# Point mutations in a minibinder against a DUF2510 domain-containing protein

The target was a DUF2510 domain-containing protein from the fungal group leotiomyceta, and the sequence used may represent a single domain. Its binding site combined several strands with neighboring loops and presented both nonpolar and charged side chains.

Target sequence: MDVRTLRLVSFRQSARMRAHFAIFVPSARDERIGTLIHVVGAPMAGYRLEFKRNYCPDASNQPHTVISIGQVYANHVVDSANDLQSIDDRPNGDIEVAATQVPPPRISENFLQPVNDTTNRRCQEWTTDYVRRLVDLGYIGEEAVNTVHAQRDPPSHGIGLQAAGRGQGGRGQGGQAAAGPAEPAAQASPSSWVWDENYNRYRRWNGTEWIWQ

Starting design, a helical minibinder of 65 residues: GEEEKKRFLRKVFREAFRAVKKDDPKKAEKIVRKETDEAMKTGDEPVISELEEIRAYFLDLIRRQ

Modelled complex:
Amino acid sequence: MDVRTLRLVSFRQSARMRAHFAIFVPSARDERIGTLIHVVGAPMAGYRLEFKRNYCPDASNQPHTVISIGQVYANHVVDSANDLQSIDDRPNGDIEVAATQVPPPRISENFLQPVNDTTNRRCQEWTTDYVRRLVDLGYIGEEAVNTVHAQRDPPSHGIGLQAAGRGQGGRGQGGQAAAGPAEPAAQASPSSWVWDENYNRYRRWNGTEWIWQ
Amino acid sequence: GEEEKKRFLRKVFREAFRAVKKDDPKKAEKIVRKETDEAMKTGDEPVISELEEIRAYFLDLIRRQ
């Protein structure tokens, strides 16, 4: 039985902002082109589900990364019938129907506080919930959720962090208590977990990013 | 404090969205861009971050045309 690989695309406009997450479904015909599944909006406006058809991540001028999150059986995927780029909200096939079953983040009344999985959700939180829905439906392996979760920014990132490369007096010098954990010079080993009082969670630095329990 | 910042950000969003209602999403982006530039002078990172999110929202509306 044929399989299709799902990919997480993470767009990052600048180091100080939170990444925008999207699930990319490469087409069977051309792996460079496919459907992008994500929510768009802003915390104070709420978000809406969106499908970009015949989208090419490599053509984006936004810095981004792409990683595989797992495979689904091909019968759960329906590719676009034509090669025209378009945007819609009408699901095709099982994995897109699953996206419609995960409510997009609502307007957040606490959008200046750290993000969370309930009242202050953004696109990363929705994408994690979407992939969890795919796991719950049996469409993708359990590891997909772990893979997406590992890519999430810390809850305070982009809310109180110092802007990268702005050095002198950037916000990051202030607001350190509200920002995500500082990049440690003493990069803790992968087995070293520390309790973070601001987030009530354990964290460790893996050399590149913070991993949260 | 925080409530004052939230009121400010909501005001900026509403002002920009009025331009969208008048079929001028490019004006909406300009309004937010101006406020973002002013906020950069003060270094208030939570406000700057949210203004950039609001700006991205309106840039997306422009691209849909």

All structures and outcomes here were computed from predicted interfaces, and none was measured. Each variant was made from the running best, initially the starting design, and compared with it.

## 1. Lysine 6 to methionine

Lys6, in the binder's first helix, lay against target Phe111 and Leu112 and hydrogen bonded to the backbone of Glu109. Mutating it to methionine had no predicted effect on the interaction with the target. Met6 kept the packing but lost the hydrogen bond, suggesting that the lysine's charged tip was dispensable. The mutation was not carried forward.

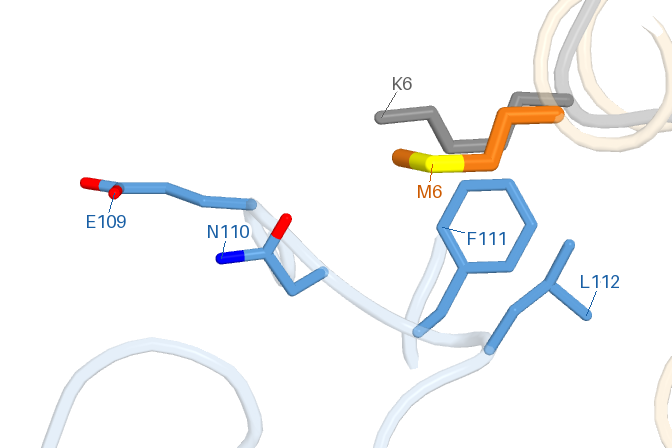
Lysine 6 to methionine, with the old side chain in gray, the new one in orange, and target Glu109, Phe111 and Leu112 in blue. Throughout, dashed lines are the polar contacts of just the one model drawn; some don't hold up in repeat predictions, and the text doesn't count them.

## 2. Glutamate 2 to glutamine

Near the start of helix 1, binder Glu2 touched target Leu112 and hydrogen bonded to Gln113. With glutamine there, the prediction was no change in binding. The similarly shaped amide preserved both interactions, so the negative charge was probably unnecessary. The running best kept Glu2.

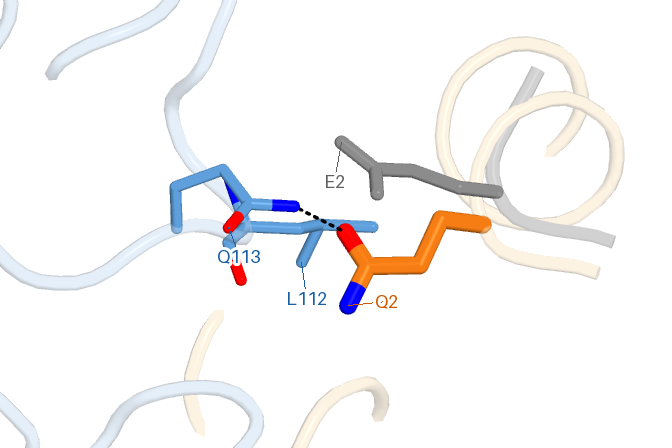
Glutamate 2 to glutamine, beside target Leu112 and Gln113.

## 3. Aspartate 60 to glycine

Binder Asp60, in helix 3, sat close to another negative side chain, the target's Glu50. In this binder, mutating it to glycine did not alter predicted binding. Gly60 made no lasting target contact, and the binder shifted position. Any relief of charge repulsion may have been offset by glycine's tendency to destabilize helices. Asp60 stayed.

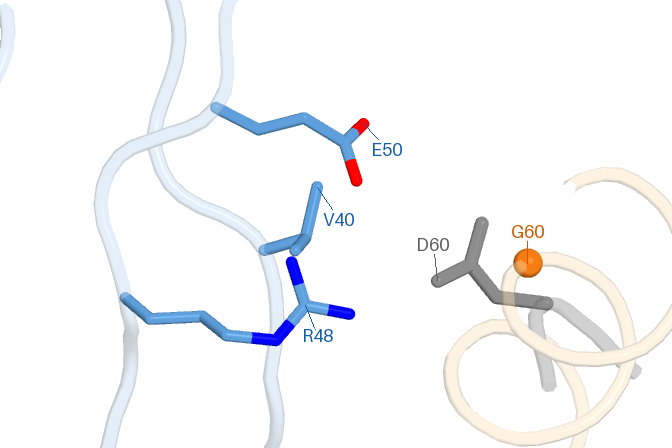
Aspartate 60 to glycine, near target Val40, Arg48 and Glu50.

## 4. Proline 46 to alanine

Early in helix 3, binder Pro46 rested on target Gly160. The alanine variant behaved in the prediction as a binder equivalent to the running best. Ala46 still reached Gly160, so a small nonpolar side chain appeared sufficient for this contact. Proline was retained.

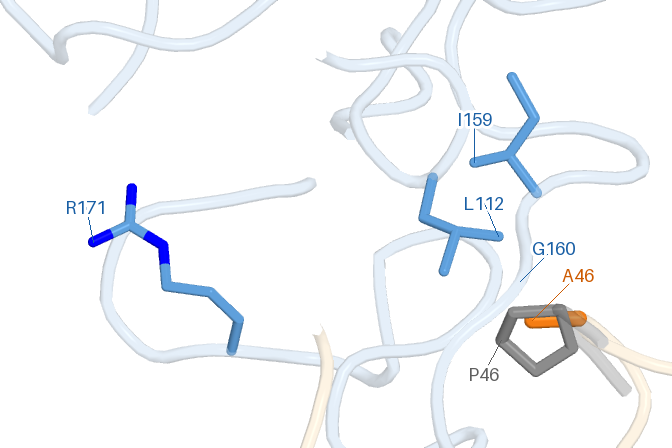
Proline 46 to alanine, with target Leu112, Ile159 and Gly160.

## 5. Arginine 10 to lysine

Binder Arg10, in helix 1, formed a salt bridge with target Glu109. The mutation to lysine was computed to be neutral. Lys10 maintained the bridge and also lay against target Met44 and Phe111. Either long, positive side chain seemed to serve, and the running best was unchanged.

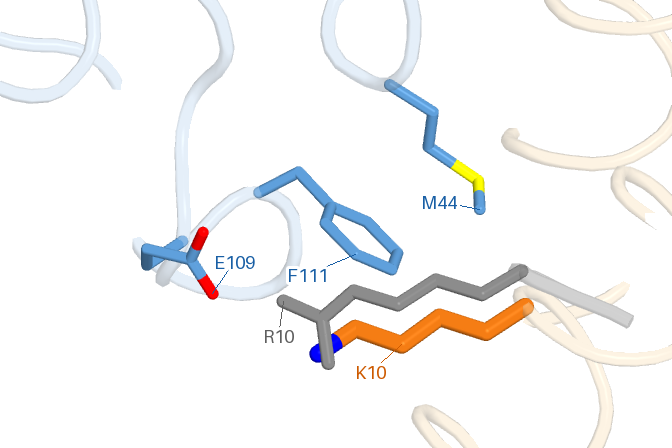
Arginine 10 to lysine, alongside target Met44, Glu109 and Phe111.

## 6. Leucine 9 to lysine

Binder Leu9, also in helix 1, packed against target Phe111 and Leu112. Lysine in its place gave a far worse predicted binder. The variant could not be placed reliably on the target, leaving its contacts unknown. A likely cause was the cost of pulling a charged group out of water and pressing it against nonpolar side chains. Leu9 was kept.

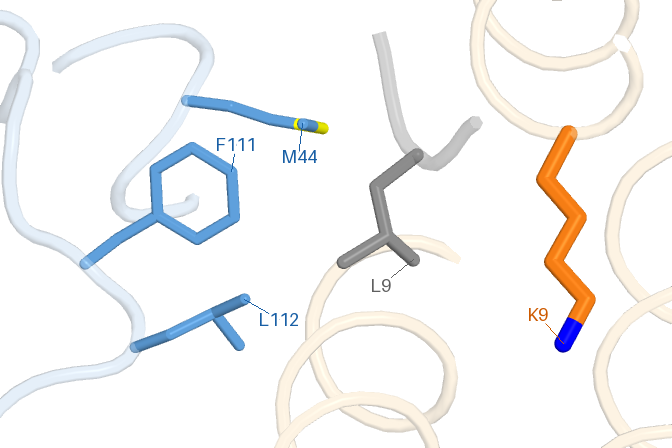
Leucine 9 to lysine, overlaid on the earlier design's pose near target Met44, Phe111 and Leu112.

## 7. Glutamate 53 to leucine

Midway along helix 3, binder Glu53 touched target Met17. In this binder, leucine at that position left predicted binding about the same. Leu53 reached target Pro43 as well as Met17, while the pose moved and binder Arg64 lost contact with target Ile87. The added nonpolar contact apparently brought no net benefit, and the mutation was set aside.

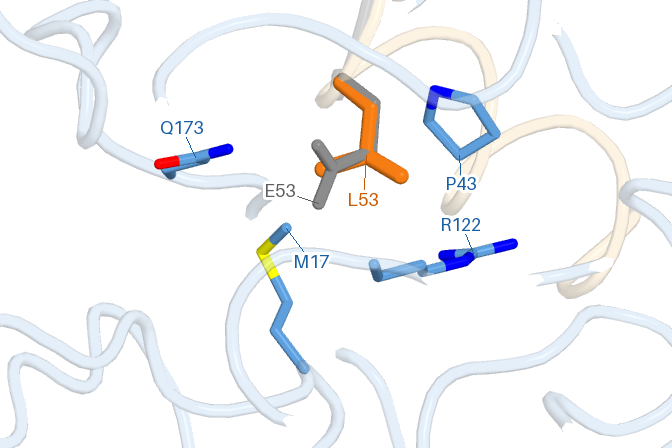
Glutamate 53 to leucine, with the old binder overlaid on the new pose near target Met17, Pro43 and Arg122.

## 8. Glycine 43 to glutamate

Binder Gly43 lay in the loop between helices 2 and 3 and had no consistent contact with the target. The glutamate variant was modelled as a severely compromised binder. No dependable complex emerged, and direct contacts did not explain the result. Glycine can adopt backbone angles that strain other residues, so the loop may have needed it to position helix 3. The running best retained Gly43.

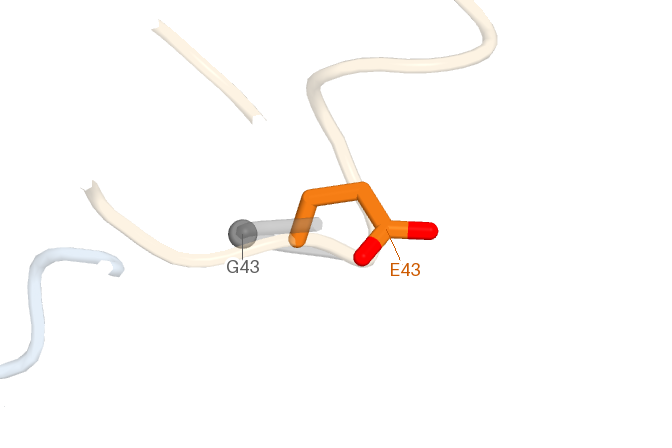
Glycine 43 to glutamate, overlaid on the earlier design's pose, with no target residue close enough to draw.

## 9. Isoleucine 54 to tyrosine

Binder Ile54, in helix 3, sat against target Met44. The mutation to tyrosine was predicted to be unfavorable. How the variant would sit on the target was uncertain, but a bulky ring with a polar hydroxyl plausibly fitted beside Met44 less well than compact isoleucine. Ile54 remained.

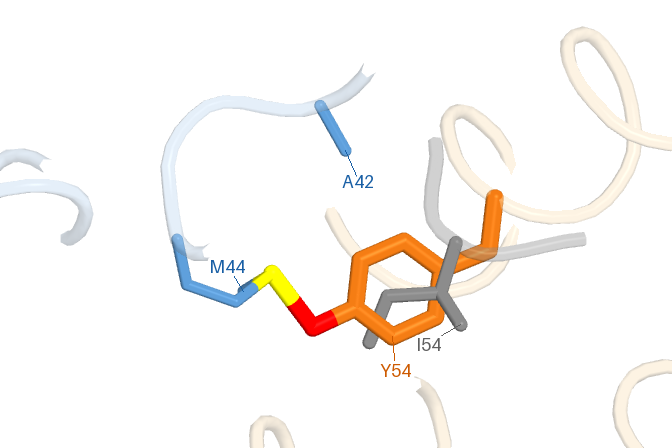
Isoleucine 54 to tyrosine, next to target Ala42 and Met44.

## 10. Methionine 40 to tryptophan

Binder Met40, in helix 2, only grazed target Arg16. Tryptophan there produced no appreciable change in computed binding. In a shifted pose, Trp40 met target Arg201, outside the main site, and binder Glu52 lost its salt bridge to target Arg16. The gain and loss may have cancelled, and the mutation was not adopted.

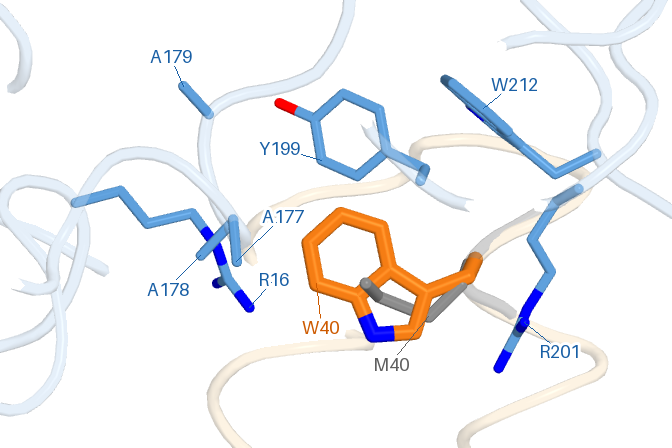
Methionine 40 to tryptophan, with the old binder overlaid on the new pose near target Arg16, Tyr199, Arg201 and Trp212.

## 11. Glutamate 45 to aspartate

At the start of helix 3, binder Glu45 leaned on target Leu161. In this binder, shortening it to aspartate boosted predicted binding. Asp45 merely brushed target Arg16, while binder Arg10 gained a hydrogen bond to the backbone of target Glu109. The new residue's own contacts did not explain the gain, which may have come from a subtle adjustment elsewhere. This variant became the running best.

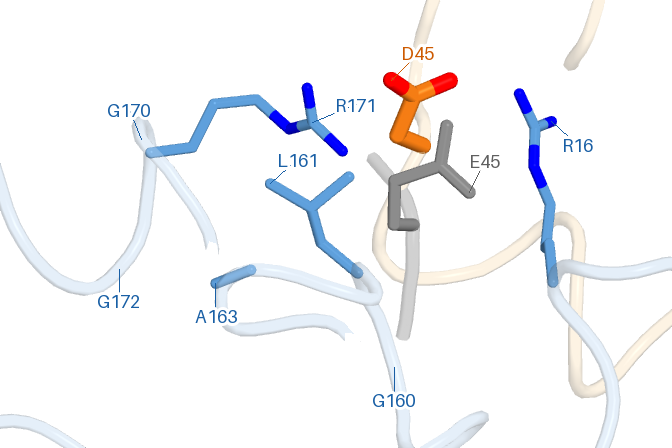
Glutamate 45 to aspartate, near target Arg16, Gly160 and Leu161.

## 12. Tyrosine 57 to asparagine

Binder Tyr57, in helix 3, covered Gly41, Ala42 and Ala45 in the target's strands. The asparagine variant behaved as a much poorer binder in the prediction, with no trustworthy bound arrangement. Such small target residues can leave a shallow surface suited to a broad ring, which short, polar asparagine probably could not cover. Tyr57 was kept.

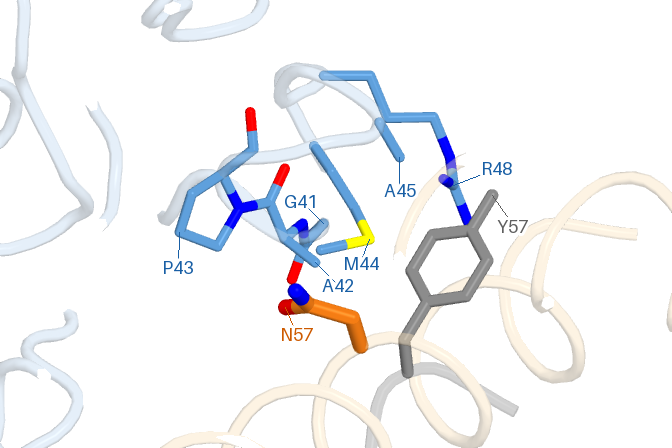
Tyrosine 57 to asparagine, overlaid on the earlier design's pose by target Gly41, Ala42, Ala45 and Arg48.

## 13. Glutamate 50 to methionine

The binder's Glu50, in helix 3, touched target Phe111 and Leu112 and formed a salt bridge with Arg122. Mutating it to methionine was predicted to be strongly favorable. Met50 gave up the bridge and settled against target Pro43, Met44 and Phe111. A flexible, nonpolar side chain likely suited this hydrophobic patch better than a carboxylate, whose salt bridge may not have repaid the cost of shedding water.

Elsewhere, binder Asp45 and Ser49 gained contact with target Gly160 and Ile159, respectively. Binder Arg10 lost its hydrogen bond to the target backbone, Glu53 left target Met17, and Tyr57 left target Ala45. The variant, carrying Asp45 and Met50, became the running best.

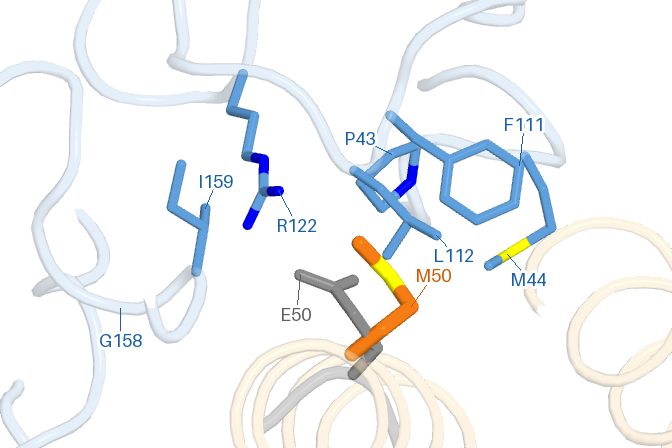
Glutamate 50 to methionine, among target Pro43, Met44, Phe111, Leu112 and Arg122.

## 14. Serine 49 to tyrosine

In the running best, Ser49 of helix 3 touched target Ile159 and hydrogen bonded to the backbone of Gly160. Tyrosine there made a far worse predicted binder, whose position on the target was unresolved. Serine's small size had probably let the helix approach this loop closely, whereas tyrosine would crowd it and carry the hydroxyl too far out. Ser49 stayed.

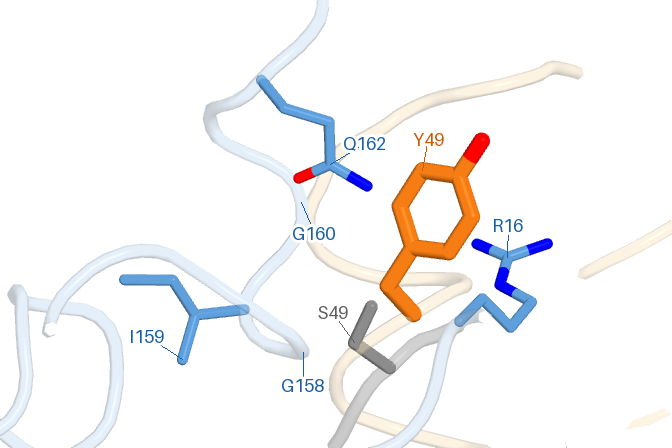
Serine 49 to tyrosine, overlaid on the earlier design's pose beside target Gly158, Ile159 and Gly160.

## 15. Tyrosine 57 to methionine

Binder Tyr57 now rested on target Gly41. In this binder, mutating it to methionine sharply reduced predicted binding. Met57 still touched Gly41, so the contacts alone did not explain the drop. Taken with the asparagine variant, this suggested that the position needed tyrosine's flat ring, and perhaps its hydroxyl. The mutation was discarded.

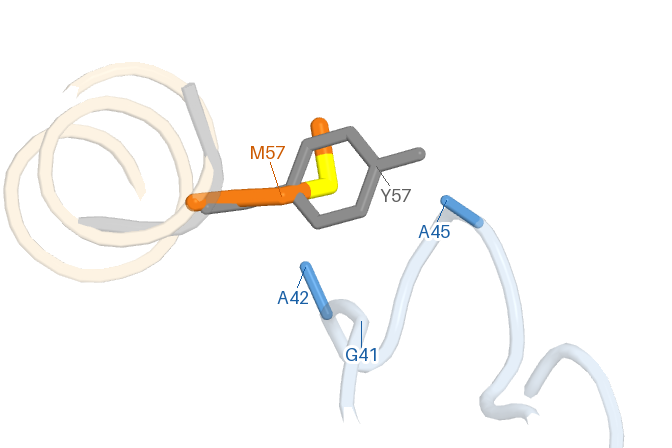
Tyrosine 57 to methionine, with target Gly41, Ala42 and Ala45.

## 16. Methionine 50 to tyrosine

Binder Met50 lay among target Pro43, Met44 and Phe111. The tyrosine variant was computed to be a badly compromised binder, and no convincing pose was found. The patch apparently favored a pliable, nonpolar chain over both charged glutamate and a large, rigid ring. Met50 remained in the running best.

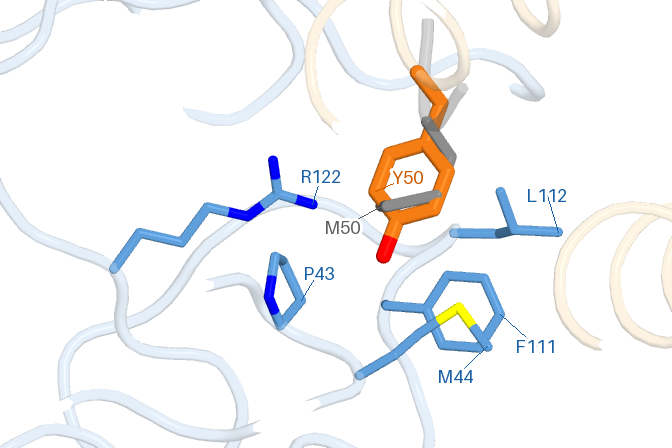
Methionine 50 to tyrosine, near target Pro43, Met44 and Phe111.

## 17. Aspartate 45 to glutamate

Binder Asp45 touched target Gly160, and mutating it to glutamate restored the starting residue. The predicted effect was favorable. Glu45 kept the Gly160 contact, the binder shifted, and its Asp60 gained a salt bridge with target Lys52. Aspartate had been preferred with binder Glu50 present, and glutamate was preferred with Met50, so the choice probably depended on how the whole helix was seated. This variant became the running best.

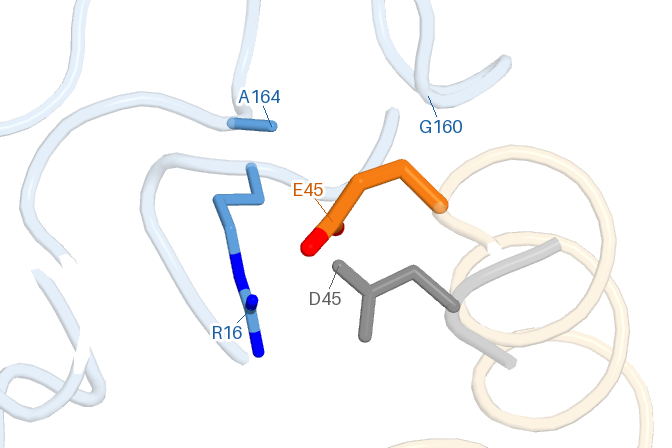
Aspartate 45 to glutamate, near target Arg16, Gly160 and Ala164.

## The overall best design

Variant 17 was the best overall: GEEEKKRFLRKVFREAFRAVKKDDPKKAEKIVRKETDEAMKTGDEPVISMLEEIRAYFLDLIRRQ

It ranked far above the starting design, and its interface was predicted with confidence. With position 45 restored, the only difference was glutamate 50 to methionine, which therefore accounted for the net improvement.

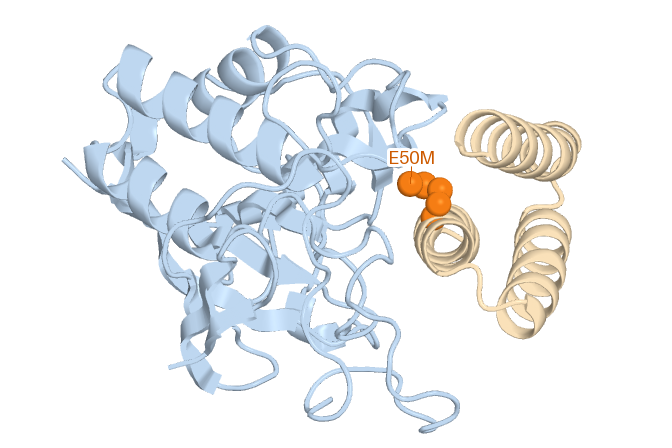
The whole final complex, with the target in pale blue, the binder in pale orange, and the side chain from glutamate 50 to methionine as orange spheres.

## What this target wants from a binder

The predictions favored a nonpolar center over target Pro43, Met44, Phe111 and Leu112, supplied by a flexible methionine at binder position 50 and aliphatic side chains at 9 and 54. They also favored tyrosine at 57 over target Gly41, a small hydrogen-bonding residue at 49 against target Ile159 and Gly160, and glycine at 43 in the binder's loop.

Around that center, binder Arg10, Glu52, Asp60 and Arg64 formed modelled salt bridges with target Glu109, Arg16, Lys52 and Glu50, respectively. Binder positions 2, 6, 10, 40, 46, 53 and 60 each tolerated the one mutation tried, while the preferred acidic residue at 45 depended on context.

The predictions argued against charge at binder positions 9 and 50, bulky tyrosine at 49, 50 or 54, glutamate in place of the loop glycine, and giving up the aromatic ring at 57.